# Tuning an antibody Fv against a TY-Chap C-terminal domain

The starting design is an antibody Fv set against a largely helical surface of a TY-Chap C-terminal domain-containing protein from Actinomycetes.

Target: MTLRRDQIEWACADSTALIELVGFGMDEVVELRELAEHEWDRGNAEIAQHLEQEASAWGHTVRLLRAALAAAGIEEHTGRHRRAS

Starting design: VH: DVQLQESGPSLVKPSQTLSLTCSVTGDSISSNFWSWIRKFPGNRLEYMGYVILDDRTRYNPSLKSRISITRDTSKNQYYLDLNSVTTEDTATYYCANTGKGYWGQGTLVTVSA VL: DIVLTQSPATLSVTPGNSVSLSCRASQSIFSALHWYQQKSHESPRLLIKAASERLSGIPSRFSGSGSGTDFTLSINSVETEDFGMYFCQQFSLFPYTFGGGTKLEIK

Computed backbone of the complex, before any changes:
């Protein structure tokens, strides 16, 4: 589940929130894709496809948030990956 | 005026769960980032984690198996649970929205036998 | 994790003089850095957000500059109320991290 329109509009008014949401969204994409891979390996194709769709929705939301950052003239980290310990 | 207030025990025994409440007035916790941060003796600060959106969370990996952050929007409160504490968890605990500059007063929690 | 190194650890200054506090990141954090002041027995006070944006109500003698890995908090004409601890915090890559702090004290 991604952001509603009102949440995106609120975040675009606050550069700190926007930066943090981009990071959150990128982590969601990674986690959902890892979960989908796990469900594919277990043979649960329908669940895996749903997780991939949700990951794609977050990917799109991150792209919108990054466009807002660029419009505000703010540089940010691109291609960030969460490291497992 | 936005105010954050931590509440909970000041003394916890090793192996127990440390549970704190942050009460928020003047703003809704249903949006934005709401975090727990602690300050150890010696002035070292650690960002513990946050809750955002529809109860989504991120936790510092150093605490991931022990930490839980939850919220109750009807009470406008959010919570920290830290399991299996040791004396190394002795710190001043803050609830905060760091991007807005909102910080609670801080509560010292001592973990001691 | 991104390490923030603050220097100097302690800075002694006579009121009326100006100082600069350094925060250096172990990798680029672009402009995703906050500066805080913390006095004894108080909670942190956000001074500068996103490297250079001074919060409403913060005196204009405080300013932030830098991007990438090198950041500076400047205090022009230090006042007696400015003494205390100063911390930087990055919010570029989770987990977010803090610097070790700089203590500003009277000379």
């Amino acid at each position: 589940m991604t952001l509603r329109r009102d949440q995106i509009e609120w975040a675009c008014a606050d550069s700190t929130a926007l930066i943090e949401l981009v990071g959150f969204g990128m982590d969601e994409v990674v986690e959902l894709r890892e979960l989908a891979e796990h469900e594919w390996d277990r043979g649960n194709a329908e669940i895996a496809q749903h997780l991939e769709q949700e990951a794609s929705a977050w990917g799109h939301t991150v792209r919108l948030l990054r466009a807002a950052l660029a419009a505000a003239g703010i540089e940010e980290h691109t291609g960030r990956h969460r490291r497992a310990s | 005026d936005v105010q954050l207030q931590e509440s909970g025990p000041s003394l916890v025994k090793p192996s127990q769960t440390l549970s704190l409440t942050c009460s928020v007035t003047g703003d809704s916790i249903s949006s934005n980032f709401w975090s727990w941060i602690r300050k150890f003796p010696g002035n070292r600060l650690e960002y513990m984690g946050y809750v955002i959106l529809d109860d989504r969370t991120r936790y510092n990996p150093s605490l991931k198996s022990r930490i839980s952050i939850t919220r109750d929007t009807s009470k406008n409160q959010y919570y920290l649970d830290l399991n299996s504490v040791t004396t190394e968890d002795t710190a001043t605990y803050y609830c905060a929205n760091t991007g807005k500059g909102y910080w609670g007063q801080g509560t010292l929690v001592t973990v001691s036998a | 994790d991104i390490v923030l190194t603050q220097s100097p650890a302690t800075l002694s200054v006579t009121p009326g003089n100006s100082v600069s506090l350094s925060c250096r990141a172990s990798q680029s954090i672009f402009s995703a850095l906050h500066w805080y002041q913390q006095k004894s027995h108080e909670s942190p006070r956000l001074l500068i957000k996103a490297a250079s944006e001074r919060l409403s109500g913060i005196p204009s003698r405080f300013s932030g500059s830098g991007s990438g890995t090198d950041f500076t908090l400047s205090i022009n004409s230090v006042e007696t109320e400015d003494f205390g601890m100063y911390f930087c915090q990055q919010f570029s890559l989770f987990p977010y991290t803090f610097g070790g702090g700089t203590k500003l004290e009277i000379k």

Numbering is sequential along each chain. Binder residues are marked VH or VL, and unmarked residues are the target's. All structures and effects here come from computation, not experiment.

VH F33, Y50, I52 and L53 cover a patch around L3, L21, F24 and W58, while VH N32 meets W10. VH R56 and R58 form salt bridges along the acidic stretch D27, E28 and E31. VL F91 rests on T16 and I19, and VL F30 reaches the loop at E76.

## Round 1: VH L53F, VH R56W, VL S31I, VL A50N

These four substitutions presumably make the binder superior to the starting design. VH F53 trades F24 and W58 for W10 and L21. VH W56 gives up the arginine's salt bridge to E28 but spreads over T2, L3, F24 and W58.

VL positions 31 and 50 previously had no steady contact. Now VL I31 meets I19 and I74, and VL N50 hydrogen bonds to S15 and T16. Broader hydrophobic coverage probably helps, though no single substitution can be credited. All four carry forward.

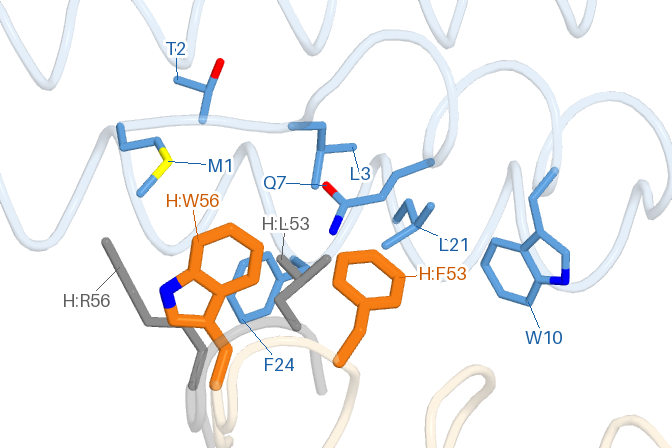
VH L53F and R56W near L3, W10, L21 and F24, with old side chains gray, new ones orange and target residues blue. These views use one predicted model apiece and draw its polar contacts as dashes; the description keeps to bonds found in a majority of the models.

## Round 2: VH D54E

VH D54E yields a predicted tighter binder and is kept. Both acids, in CDR-H2, form a salt bridge with R4 and a hydrogen bond to Q7, so the contacts alone don't explain the gain. The extra methylene may allow a more relaxed geometry.

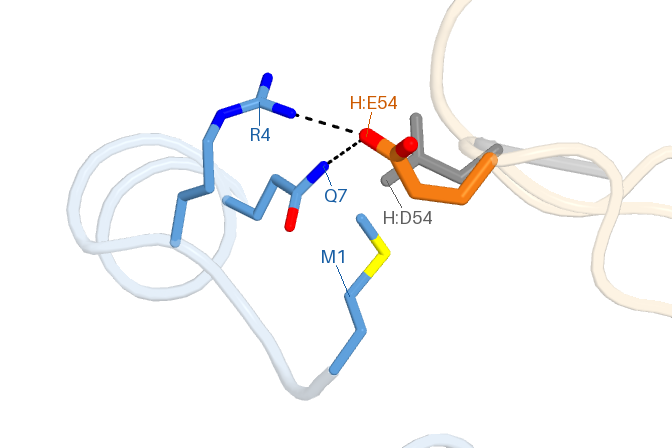
VH D54E beside R4 and Q7.

## Round 3: VH F53L, VH W56F, VL I31S, VL F91Y

The computed effect of this set is strongly unfavorable. VH L53 loses W10 and L21, VH F56 loses T2 and L3, and VL S31 lets go of I74. VL Y91 keeps the phenylalanine's partners, but VL N50's hydrogen bonds disappear. Shrinking three hydrophobic side chains at once is a plausible cause.

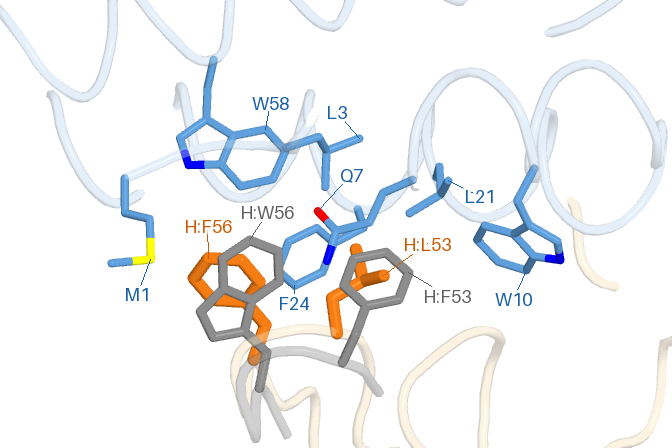
VH F53L and W56F among L3, W10, L21, F24 and W58.

## Round 4: VH N32D, VH F33K, VH Y50L, VL H34K

Relative to the best design so far, these substitutions seem to heavily disfavor formation of the modelled complex. No reliable pose emerges, so only the old contacts can be read. VH N32 lay against W10, VH F33 against W10, A17, E20 and L21, and VH Y50 against F24, while VL H34 grazed T16. Removing two rings and adding three charges probably suits this partly nonpolar surface poorly.

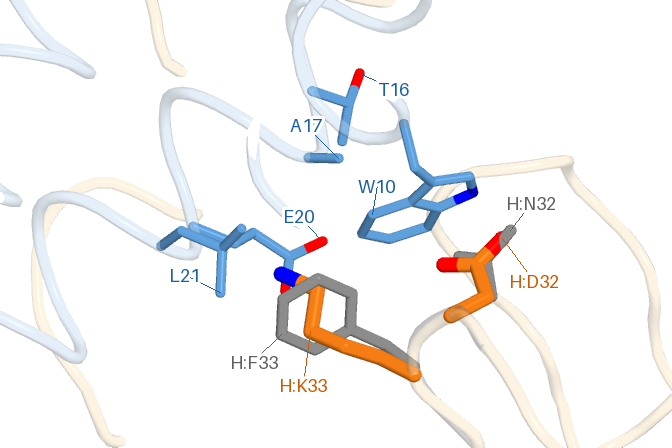
VH F33K and N32D, laid onto the earlier design's pose, near W10, A17, E20 and L21.

## Round 5: VH F53Y, VH W56L

The predicted verdict on this pair is a badly impaired binder. VH Y53 loses W10 and L21, perhaps because its hydroxyl is hard to accommodate there. VH L56 touches M1 and F24 but no longer covers T2, L3 or W58. The hydrogen bond from VH E54 to Q7 also goes.

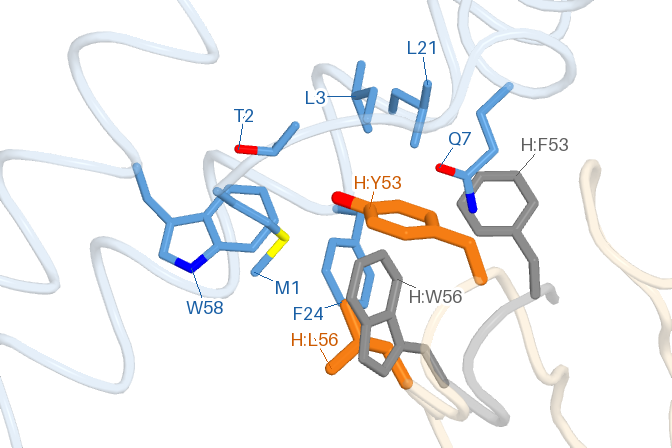
VH F53Y and W56L near L3, L21, F24 and W58.

## Round 6: VH T57M, VL F91R

This combination is predicted to weaken the association greatly, and the model cannot place the binder with confidence. VH T57 only brushed F24, whereas VL F91 sat against T16, I19 and E20. Arginine might seem a good partner for E20, but losing the ring beside I19 is the likelier problem, though the two substitutions aren't separated.

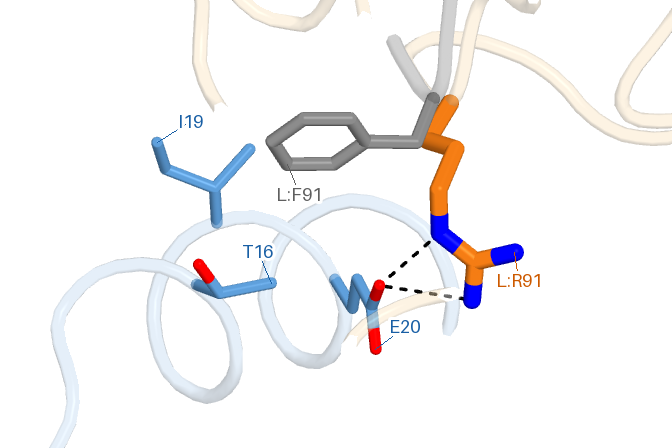
VL F91R near T16, I19 and E20.

## Round 7: VH S31M, VL F94N

These two presumably make the binder superior to the best design so far. In CDR-H1, serine hardly reached W10, while VH M31 lies against both Q7 and W10. A flexible, nonpolar side chain is a natural match for an indole ring. VL N94 lightly touches D27, where phenylalanine had no steady partner, and VH R58 gains a salt bridge to E28. Both substitutions stay.

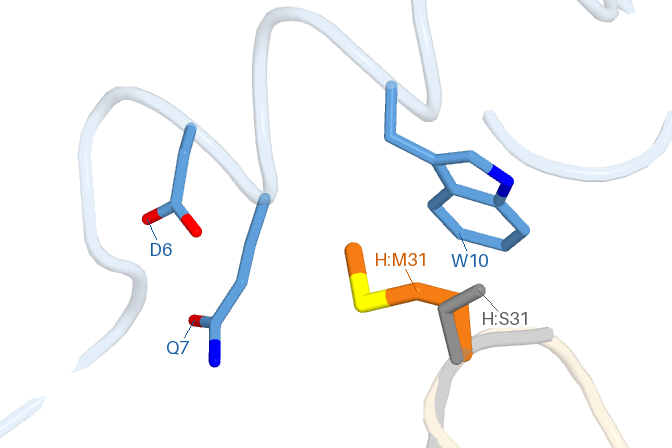
VH S31M beside D6, Q7 and W10.

## Round 8: VH N32G, VH R58N, VL L93Q

Applied together, these yield a tighter binder in the prediction and carry forward. VH N58 gives up salt bridges to D27 and E28 and a hydrogen bond to the F24 backbone. VH G32 keeps only slight contact with W10, and VL Q93 skims D27 as leucine did.

Those contacts don't explain the gain, but the neighbors may: VH M31 now reaches D6, VH F33 reaches F24, and VL N50 rests on I19. Smaller side chains might let the loops settle differently.

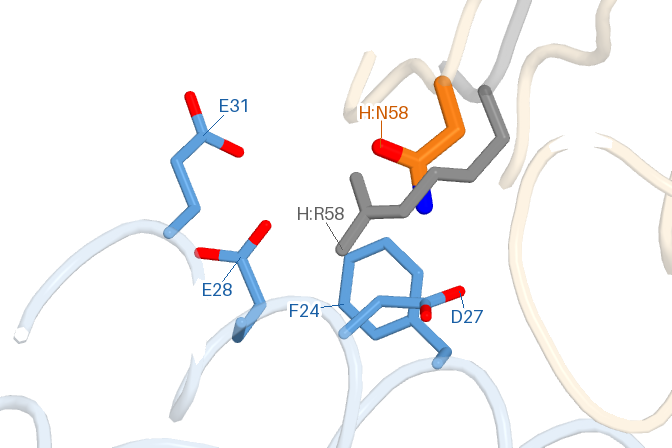
VH R58N near F24, D27, E28 and E31.

## Round 9: VL F91L

The modelled effect of VL F91L is very unfavorable. In CDR-L3, leucine keeps E20 but loses I19, and VL N50 no longer rests against T16 or I19. A new salt bridge from VL K49 to D14 doesn't compensate. With only one substitution, this suggests that hydrophobicity is not enough and the ring's shape or reach matters.

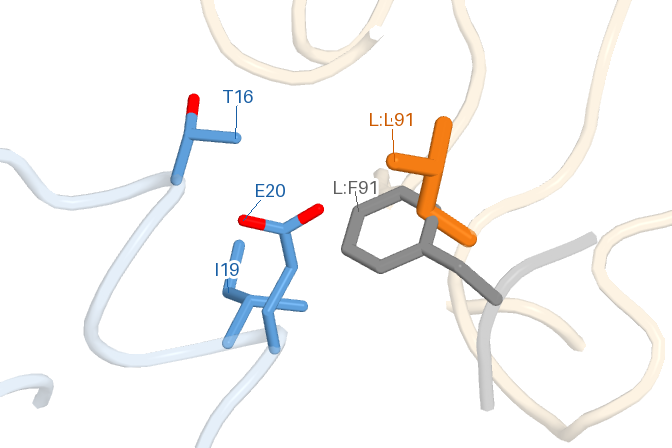
VL F91L beside T16, I19 and E20.

## Round 10: VL F91V

VL F91V seems to disfavor the predicted complex. The short valine holds neither I19 nor E20, again pointing to the value of the ring. The contacts don't explain why it costs less than leucine.

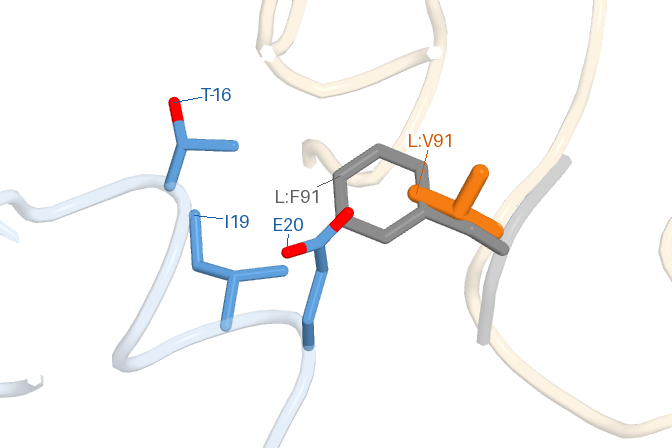
VL F91V beside T16, I19 and E20.

## Round 11: VH M31S, VH W56R, VL Q93L

The computed verdict on these three reversions is a severely impaired binder. VH S31 hydrogen bonds to W10 but loses D6 and Q7. VH R56 keeps only F24, abandoning L3 and W58, and VL L93 has no steady partner. Lost coverage in VH is a likely contributor.

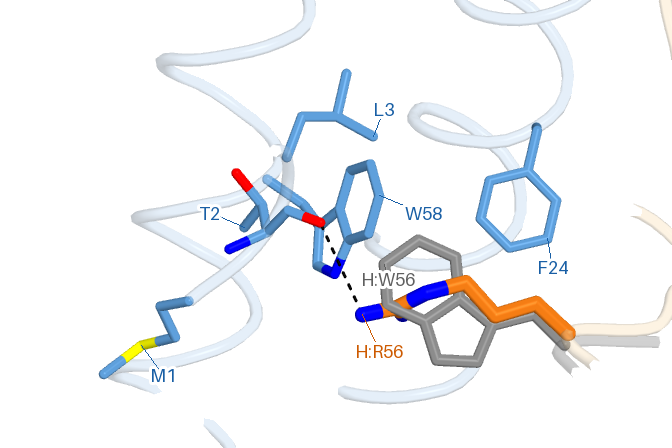
VH W56R near L3, F24 and W58.

## Round 12: VH G32I, VL F30L, VL N94D

This trio is expected to weaken the association sharply. VH I32 gains contact with W10 and A17, but VH M31 loses D6 and Q7, possibly through crowding. VL L30 retains only E75 of the I74 to E76 stretch that phenylalanine covered. VL D94 replaces a backbone hydrogen bond to D27 with a nearby like charge, which should repel.

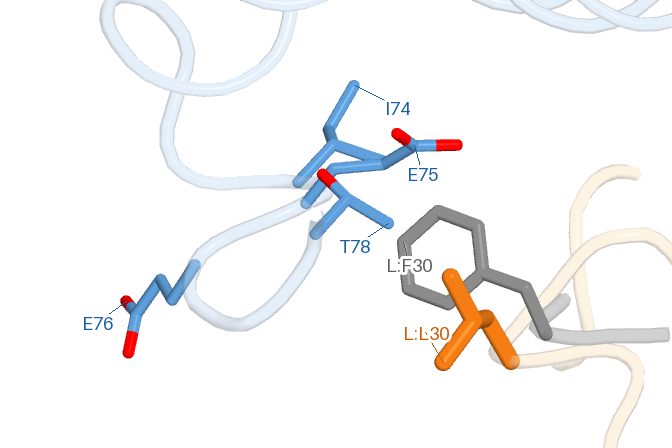
VL F30L beside I74, E75 and E76.

## Round 13: VH F53L, VH N58R

These reversions presumably leave the binder inferior to the best design so far. VH R58 forms salt bridges with E28 and E31, where asparagine made only light contact. VH L53, however, keeps just Q7, losing L3, W10 and L21. The added charge pairs apparently don't make up for the missing ring.

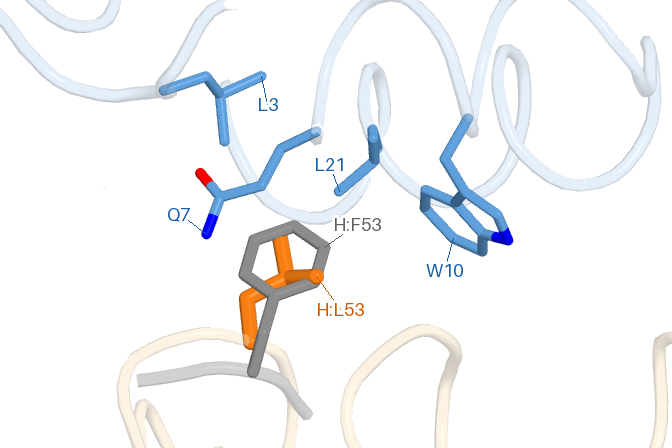
VH F53L near L3, Q7, W10 and L21.

## Round 14: VH G99N, VL N94G

This pair yields a predicted looser binder. In CDR-H3, VH N99 presses on T16 and E20, which glycine only grazed. VL G94 retains the backbone hydrogen bond to D27, while VL N50 loses I19. The contacts give no clear cause, though burying a polar amide or making CDR-L3 more flexible could each carry a cost.

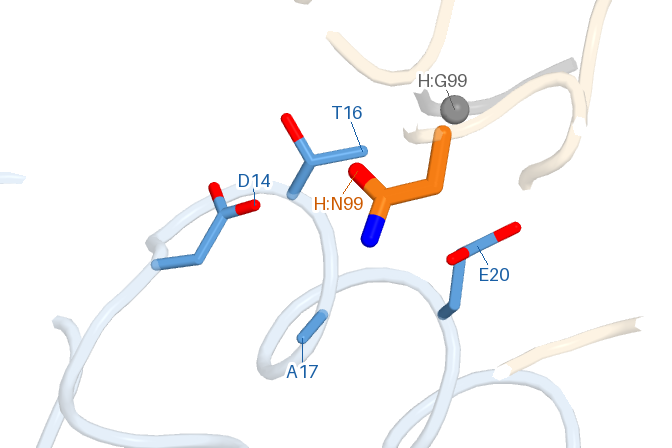
VH G99N near T16, A17 and E20.

## Round 15: VH F53L, VL F91Y, VL N94F

The predicted effect of these three is unfavorable. VH L53 loses L3 and L21, and VL F94 lacks the backbone hydrogen bond to D27. VL Y91 keeps I19 and E20 and adds T16, so tyrosine isn't obviously at fault, although VL I31 loses I19.

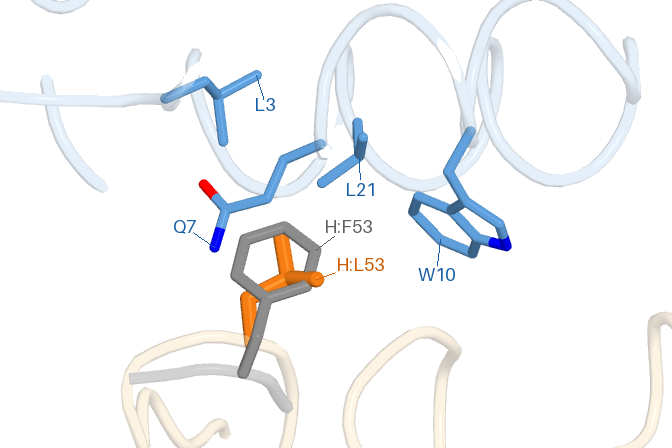
VH F53L among L3, Q7, W10 and L21.

## The overall best design

The round 8 design is the best overall, with a confidently modelled interface and far better predicted binding than the start. It carries VH S31M, N32G, L53F, D54E, R56W and R58N, plus VL S31I, A50N, L93Q and F94N.

Final design: VH: DVQLQESGPSLVKPSQTLSLTCSVTGDSISMGFWSWIRKFPGNRLEYMGYVIFEDWTNYNPSLKSRISITRDTSKNQYYLDLNSVTTEDTATYYCANTGKGYWGQGTLVTVSA VL: DIVLTQSPATLSVTPGNSVSLSCRASQSIFIALHWYQQKSHESPRLLIKNASERLSGIPSRFSGSGSGTDFTLSINSVETEDFGMYFCQQFSQNPYTFGGGTKLEIK

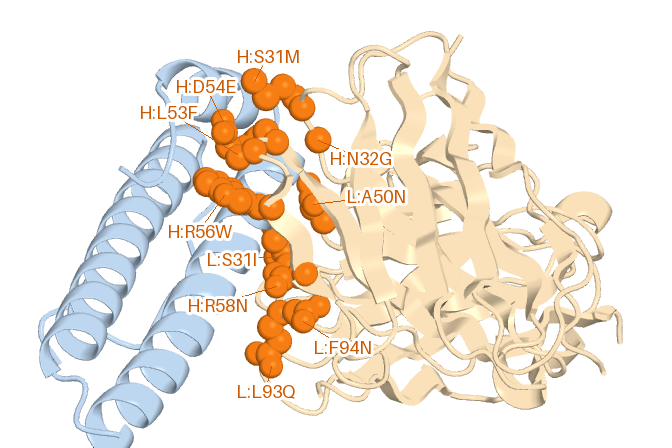
The final complex, with the target pale blue, the binder pale orange and side chains that differ from the start as orange spheres.

## What this target wants

The predictions favor broad aromatic coverage of L3, W10, L21, F24 and W58, supplied by VH F33, F53 and W56, with VH M31 lying along D6, Q7 and W10. In VL, they favor phenylalanine at 91 against I19 and E20, supported by I31 and N50 of that chain, and another at 30 along the I74 to E76 loop. Glutamate is preferred at VH 54, facing R4 and Q7, while salt bridges from VH 58 appear dispensable.

The best-isolated preferences are VH E54 over aspartate and VL F91 over leucine or valine. The rest come from combined substitutions. With that caveat, the predictions argue against shrinking the interface aromatics or replacing them with charges, adding bulk at VH 32 or 99, and placing an acid at VL 94 next to D27.